Q: What chemical problem does this site pose?

A: The target, a Streptomyces protein of peptidase inhibitor family I36, offers strands and loops where aromatic rings lie among acidic side chains. A binder has to cover greasy surface while giving charges and backbone groups suitable partners. All the structures and binding outcomes here come from a model, and none is measured.

Q: The target sequence is: MTRTPIRRRVAAVATTALLALGTGALSASPASAAPAGCPSGAACIYGGPDGSGGVTNQYWSRGVHKLYNQVGVHTVFNNQTDDWKFQLCRGSNGEDCDWTFYEGAWTDLDLTPFNSVIVSP

The starting nanobody is: QVQLVESVGGLVQPGDSLRLSCAASGPTFGAFILAWFRQVPGKEREFVSHILAKGRTKYADSVEGRFTISRDSAKRTVYLQMNTLAPEDTAAYYCAALNPRTTSPEKAEGYGSWGQGTLVTVSS

A model of the two together, with the target as the first chain:
């Protein structure tokens, strides 16, 4: 009768090394993929470009929302549904809107000149 | 700025199918509204179809049911599948990318980048 097979979990050891520094599939296929972290139904501004810095602003409700201290390039992503639009405006009360993000649109944009956003159907 | 390159068109017979593709490239490429327009000489560019970043589509009445727009975001490519082609579909076909400052995604003036166009000829 053969004894229990020798349990060499040698293969299990190899997997730990892959996760040591994790990480980050900054997969750029990625260059075409929508940035992570913005919930479905929201419009989002990120802390930096290329989806970096995490979502710092989320917008869910219709109307004008003021922007404060948005300097430099940030990712903007309209992850809303039902054909809702997200606009970037130079005025602080939704005036002079230079950019319209249609459903699913995203890009990096210099937000320095913008002082409000509009969420609308 | 976005650069757009259409596939080669062709000469086909009535009832045939043809698939066009349009590759998009550029440093600020994100999820764009991409569209197909067509132009018969002596006429204005006519809207054919567009596709939003999340895949919502729209078609001109003259092509609905026969043409299908689709996109492959990983390849940065939009396609136009043209079925049941008729001589009336003979035109130069243009791929276009929406100007983000526009509110008119069905009008040619709303588009800021254009391909060079490709000829589709449906013989009779």

How are residues numbered?

A: Sequentially along each chain, with no antibody scheme. Mutations are always in the nanobody, and each round is compared with the running best, initially the starting design.

Q: What does L52→F in CDR2 do?

A: Predicted affinity is about the same. Leucine only grazes the target's D83 and E103, whereas phenylalanine rests against its Y102. The new contact brings no clear benefit, so leucine stays.

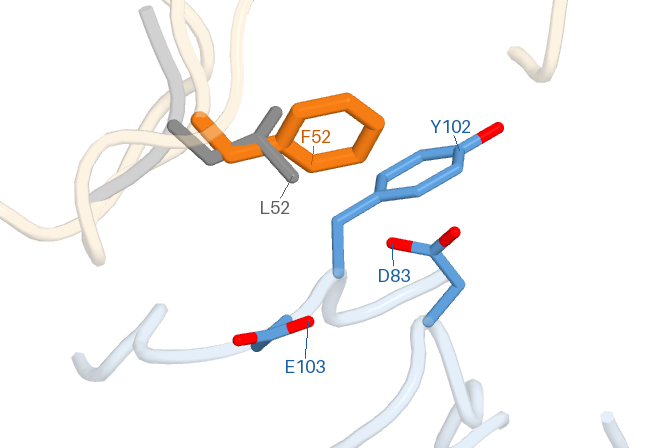
L52→F beside target D83, Y102 and E103, with the old side chain gray, the new one orange and target residues blue. Only one of the repeated predictions is pictured each time, with dashes for its possible hydrogen bonds; the text follows the consensus of the predictions, so the two can differ.

Q: And T102→S in CDR3?

A: The predicted effect is positive, making this the running best. Threonine hardly reaches the target's T100 and Y102, while serine's backbone hydrogen-bonds to Y102. Nanobody A31 and A53 gain contacts with target T107 and A105, though nanobody K54 loses its bonds to target N79 and Q80. Removing a methyl group may let the loops settle differently.

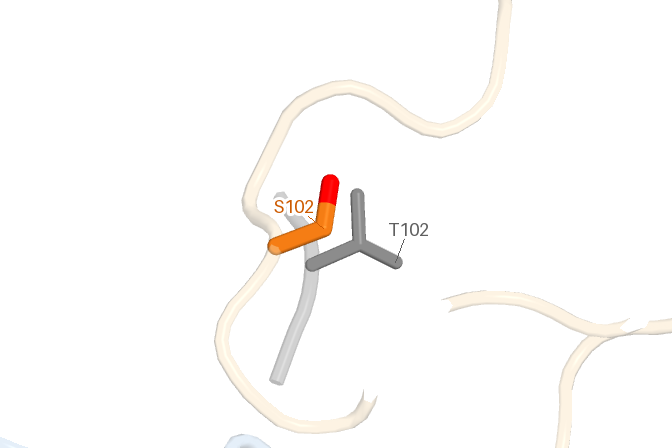
T102→S, with no target residue near enough to be drawn.

Q: What about K54→N + R56→Y + P100→F + S104→I, across CDR2 and CDR3?

A: The set is predicted to weaken binding greatly and is dropped. Beforehand, K54 touches the target's E103 and G104, R56 forms salt bridges with its D83 and E103, P100 lies against its W99, and S104 skims its Y102. The variant has no reliable pose. Losing two positive charges beside acids could hurt, but no mutation can be singled out.

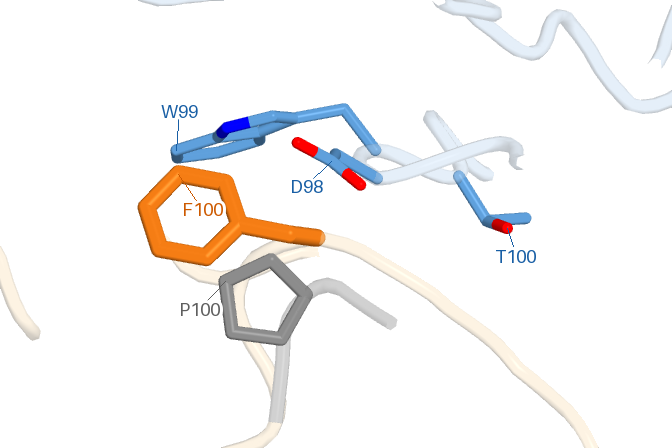
P100→F laid onto the earlier design's pose, near target D98, W99 and T100.

Q: How does L52→W fare?

A: It is less likely to bind, by the model, so leucine remains. In the running best, L52 sits against the target's Y102. With tryptophan the model cannot place the nanobody confidently, perhaps because the double ring is too bulky here.

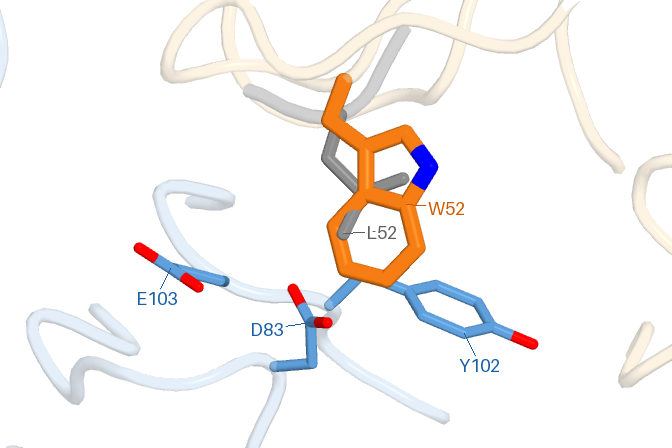
L52→W with target D83, Y102 and E103.

Q: What happens with R101→L in CDR3?

A: Predicted affinity is much lower, and the mutation is discarded. Arginine forms salt bridges with the target's D96 and D98, despite the like charge of target R90 nearby. Leucine yields no dependable pose, plausibly because a hydrocarbon cannot pair with those acids.

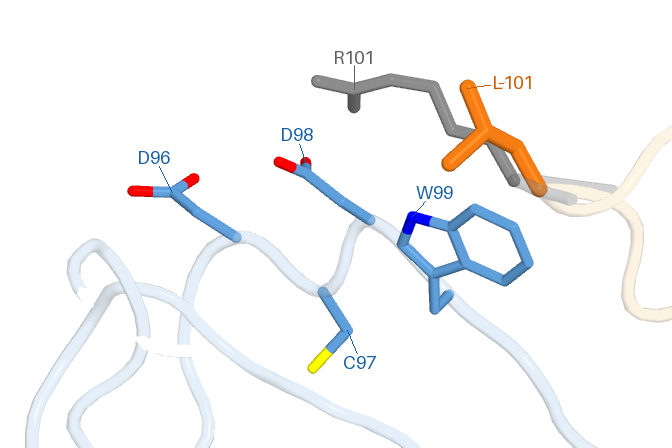
R101→L near target D96, C97, D98 and W99.

Q: And T28→H in CDR1?

A: It is far superior by the score and becomes the running best. Threonine scarcely meets the target's W99 and T107. Histidine presses against both and hydrogen-bonds to T107. Its longer reach and polar ring seem well matched to an aromatic surface with a hydroxyl beside it.

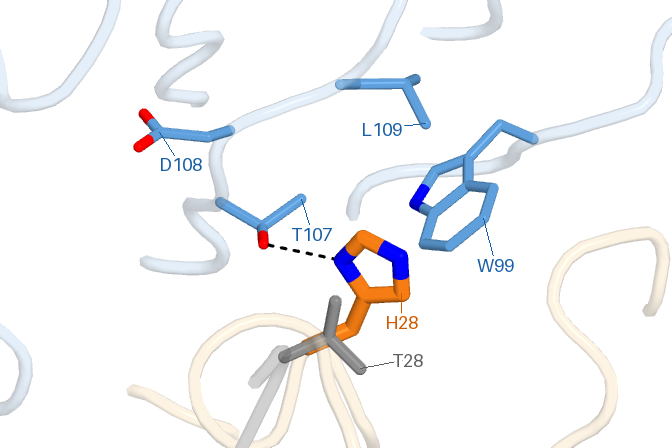
T28→H with target W99, T107, D108 and L109.

Q: What does L98→K in CDR3 do?

A: The predicted effect is strongly negative, so leucine is retained. It lies against the target's Y102, and the lysine variant has no trustworthy pose. Putting a charge into a hydrophobic contact probably costs too much in lost hydration.

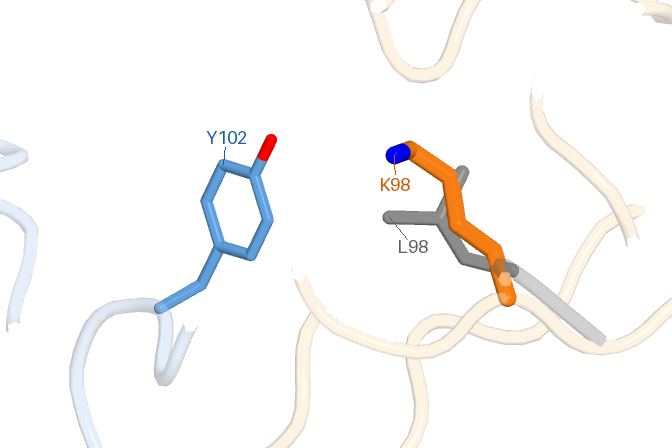
L98→K laid onto the earlier design's pose, beside target Y102.

Q: How about A31→T in CDR1?

A: It is predicted to weaken binding and is not kept. Alanine touches the target's T107 and makes a backbone hydrogen bond with its W106. Threonine touches target W99, F101 and T107, but that bond disappears, as does nanobody H28's packing on T107. The branched side chain may hold the backbones apart.

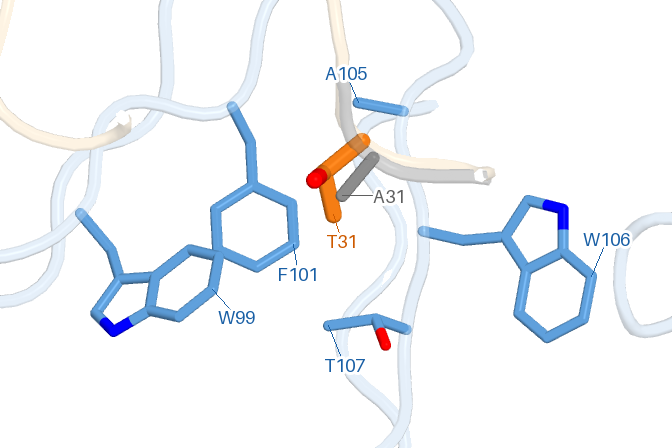
A31→T among target W99, F101, W106 and T107.

Q: And G30→L + P100→W + T103→Y + S104→Y, in CDR1 and CDR3?

A: This variant is far less likely to bind, by the model, and is set aside. G30 and P100 make backbone hydrogen bonds with the target's W106 and T100, respectively, while T103 and S104 only brush the target. No confident pose emerges afterward. The added bulk may disrupt the backbone pairing, though the individual effects are unknown.

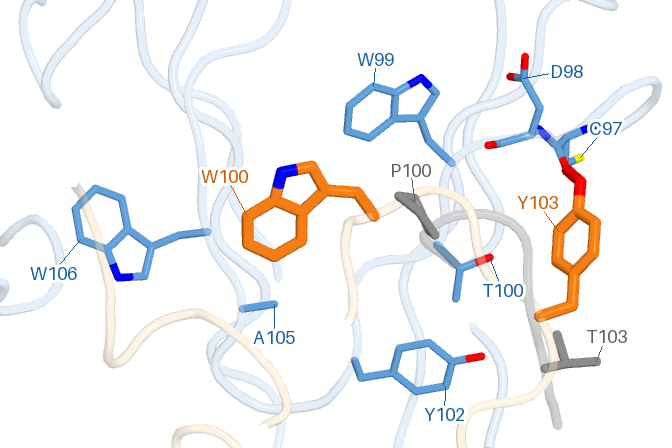
P100→W and T103→Y near target W99, T100, Y102 and W106.

Q: What about G30→N?

A: Predicted affinity is higher, giving a new running best. Asparagine preserves glycine's backbone hydrogen bond with the target's W106 and also lies against that residue. Nanobody A31 gains contact with target W99. The benefit seems to come from adding surface while keeping the backbones paired.

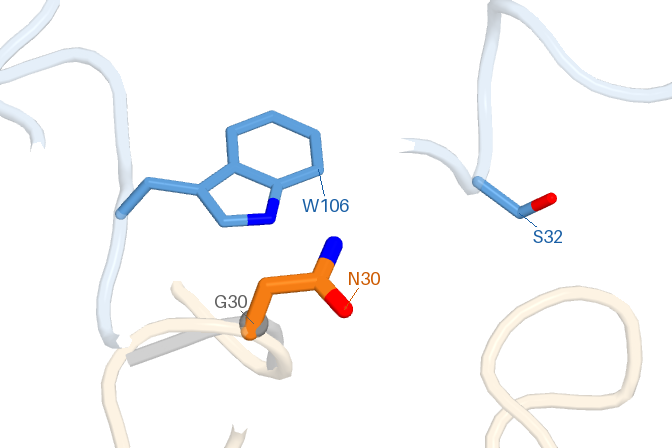
G30→N with target S32 and W106.

Q: How does H28→M compare?

A: It is inferior by the score, so histidine stays. Methionine still touches the target's W99 but gives up both packing and hydrogen bonding with its T107. Nanobody K54 also loses a salt bridge to target E103, and nanobody R101 a backbone bond to target D98. Hydrophobic contact alone appears insufficient here.

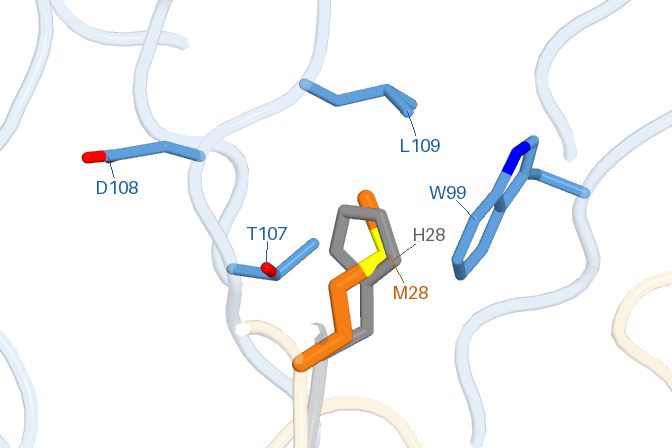
H28→M near target W99, T107, D108 and L109.

Q: And L52→Y?

A: The predicted effect is roughly neutral, and the running best stands. Tyrosine keeps leucine's contact with the target's Y102 and adds one with its E103. Nanobody K54 gains contact with target G104 but loses its salt bridge to E103, so the changes may cancel.

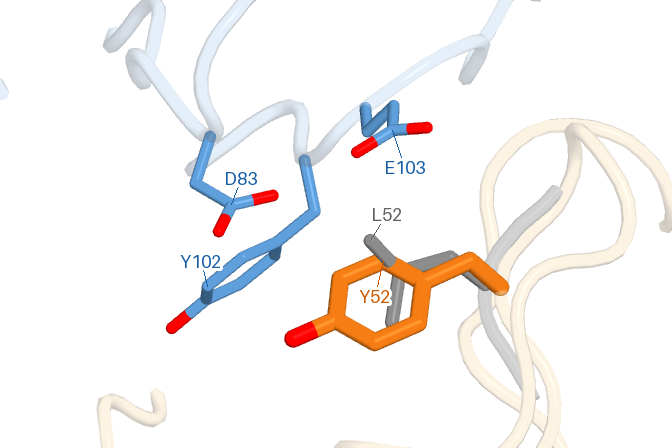
L52→Y beside target D83, Y102 and E103.

Q: What does P100→F do by itself?

A: It is predicted to weaken binding sharply, so proline remains. Phenylalanine retains the contact with target W99 and the backbone bond with target T100, and also reaches target F101 and T107. However, nanobody A31 loses its hold on target W99 and W106, and nanobody K54 its salt bridge to target E103. The ring may crowd CDR1 out of place.

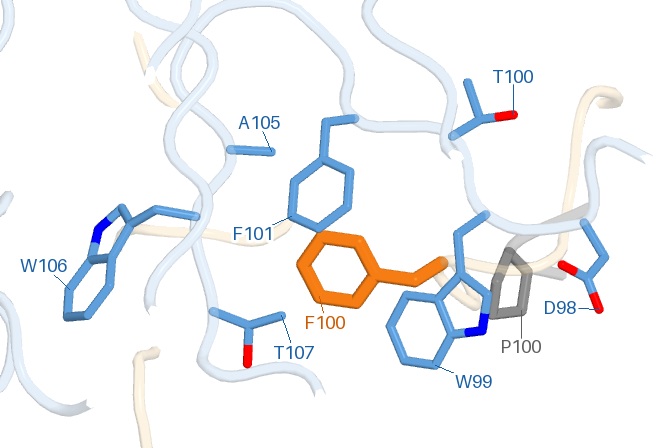
P100→F among target W99, T100, F101, W106 and T107.

Q: What about I33→V + K54→S + R101→K + P105→R, spanning all three CDRs?

A: The combination is more likely to bind, by the model, and all four mutations are carried forward. V33 touches the target's Y102, as isoleucine does. S54 trades a salt bridge with target E103 for hydrogen bonds to its backbone and side chain. K101 keeps the salt bridge to target D98 but loses the backbone bond there and the bridge to target D96. R105 maintains proline's contact with Y102 and pairs with target D83, whose salt bridge to nanobody R56 is lost. The credit cannot be divided among them.

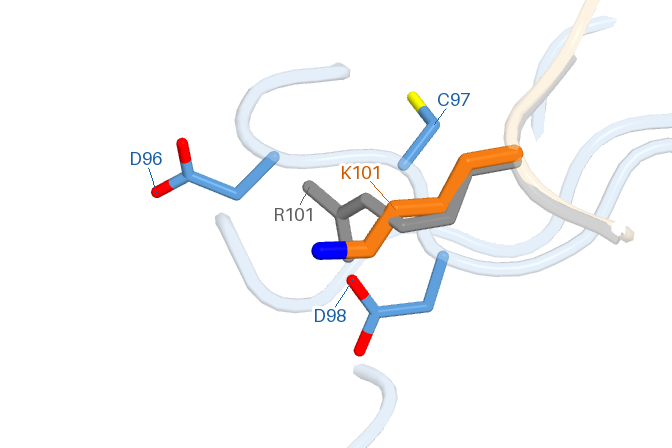
R101→K beside target D96, C97 and D98.

Q: And H28→I + A31→I + L52→H + K101→H, also across the three CDRs?

A: Predicted affinity is far lower, and none is kept. I28 loses histidine's contacts with target W99 and T107, apart from grazing the latter. I31 touches target W99 and F101 but lacks the backbone bond to target W106. H52 still meets target Y102, while H101, probably mostly uncharged, touches target D98 without a salt bridge. Any of these polar losses could contribute.

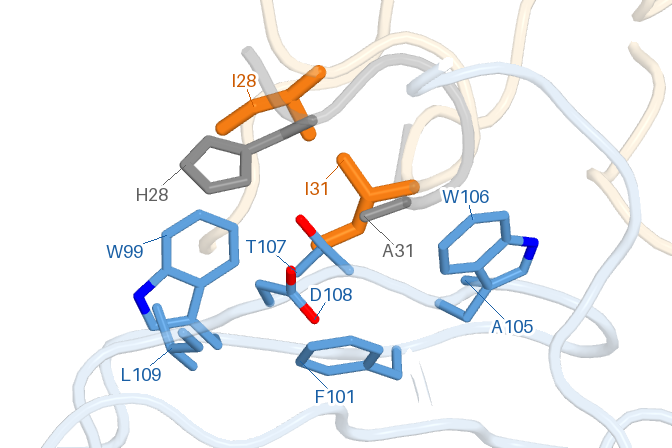
A31→I and H28→I near target W99, F101, W106 and T107.

Q: How does H28→K fare?

A: It is about equal by the score, and histidine stays. Lysine likewise lies against the target's W99 and T107, but hydrogen-bonds to the backbone of target D108 instead of to T107. This suggests that reach and a polar tip matter more than a ring.

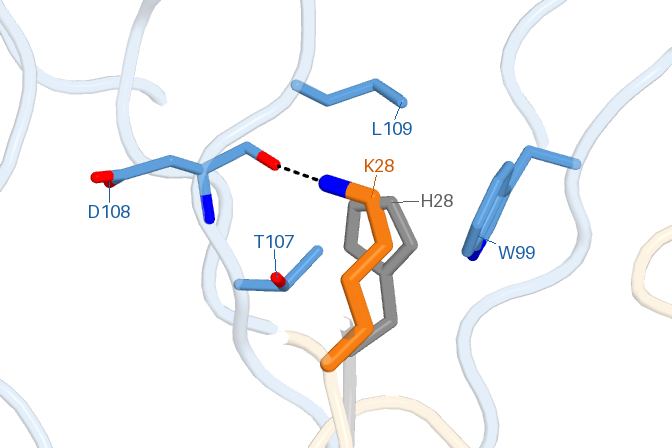
H28→K with target W99, T107, D108 and L109.

Q: What about A53→N in CDR2?

A: It is predicted to leave binding much as it is, so alanine is retained. Alanine touches the target's G104 and A105. Asparagine gives up A105 and hydrogen-bonds to the G104 backbone, while nanobody L52 gains contact with target E103. The trade looks even.

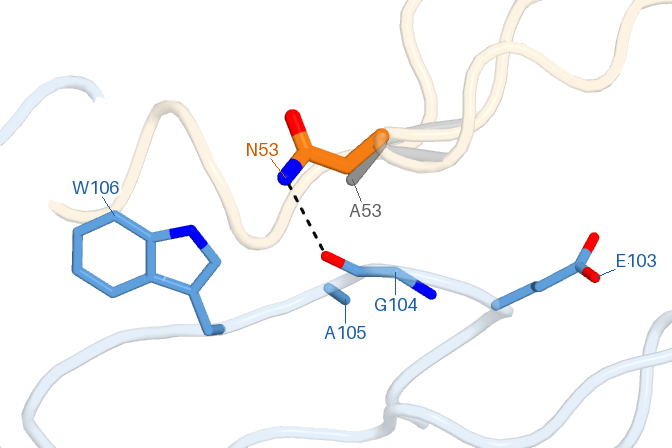
A53→N beside target E103, G104, A105 and W106.

Q: And L52→S?

A: Predicted affinity hardly changes, leaving the running best in place. Serine exchanges leucine's contact with target Y102 for a hydrogen bond to the backbone of target E103. The nanobody's backbone bond to Y102 passes from S102 to T103, and its H28 stops packing against target T107. Position 52 evidently need not be hydrophobic.

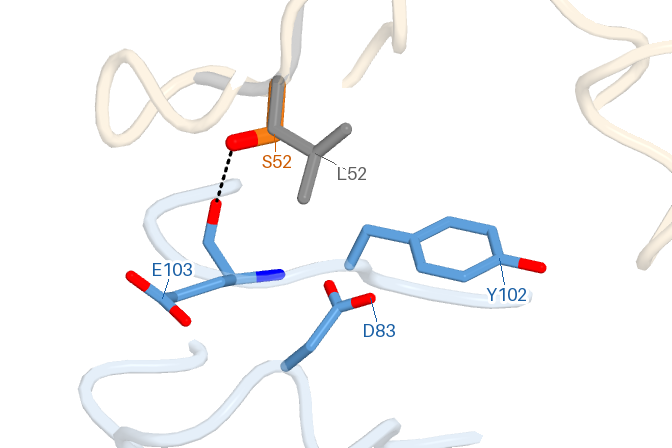
L52→S near target D83, Y102 and E103.

Q: Which design is best overall?

A: The one carrying T28→H + G30→N + I33→V + K54→S + R101→K + T102→S + P105→R. Its predicted affinity is far higher than the starting design's, and its interface is modelled with confidence.

Its sequence is: QVQLVESVGGLVQPGDSLRLSCAASGPHFNAFVLAWFRQVPGKEREFVSHILASGRTKYADSVEGRFTISRDSAKRTVYLQMNTLAPEDTAAYYCAALNPKSTSREKAEGYGSWGQGTLVTVSS

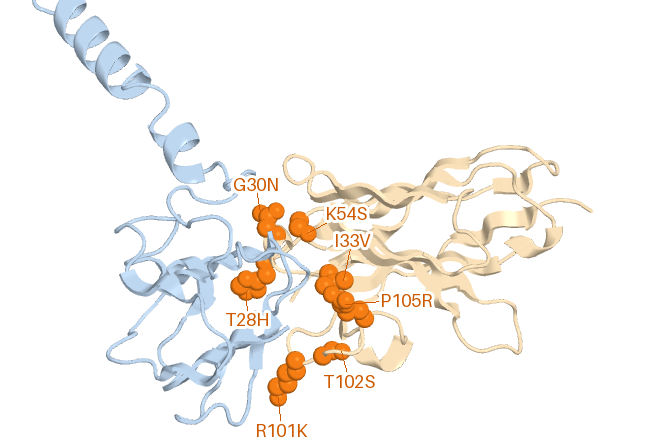
The whole final complex, with the target pale blue, the nanobody pale orange and side chains that differ from the start as orange spheres.

Q: What does this target want from a binder?

A: The predictions favor backbone pairing supported by side chains that fit around it. Nanobody N30 and A31 pair with target W106, and nanobody P100 with target T100. Asparagine suits position 30, while 31 and 100 do best as compact alanine and proline. Position 28 favors a long polar side chain, histidine or lysine, across target W99 and T107.

Around target Y102, the predictions favor leucine at nanobody position 98 and serine at 102, with V33 adding contact. Position 52 accepts leucine, phenylalanine, tyrosine or serine. Target D98 calls for a positive charge at nanobody position 101. The best design also meets target E103 with S54 and R56, and target D83 with R105, though these are not tested singly.

The model argues against charge at nanobody position 98, purely hydrophobic residues at 28 or 101, tryptophan at 52, and extra bulk at 31 or 100, where added contacts come at the expense of backbone pairing with target W106.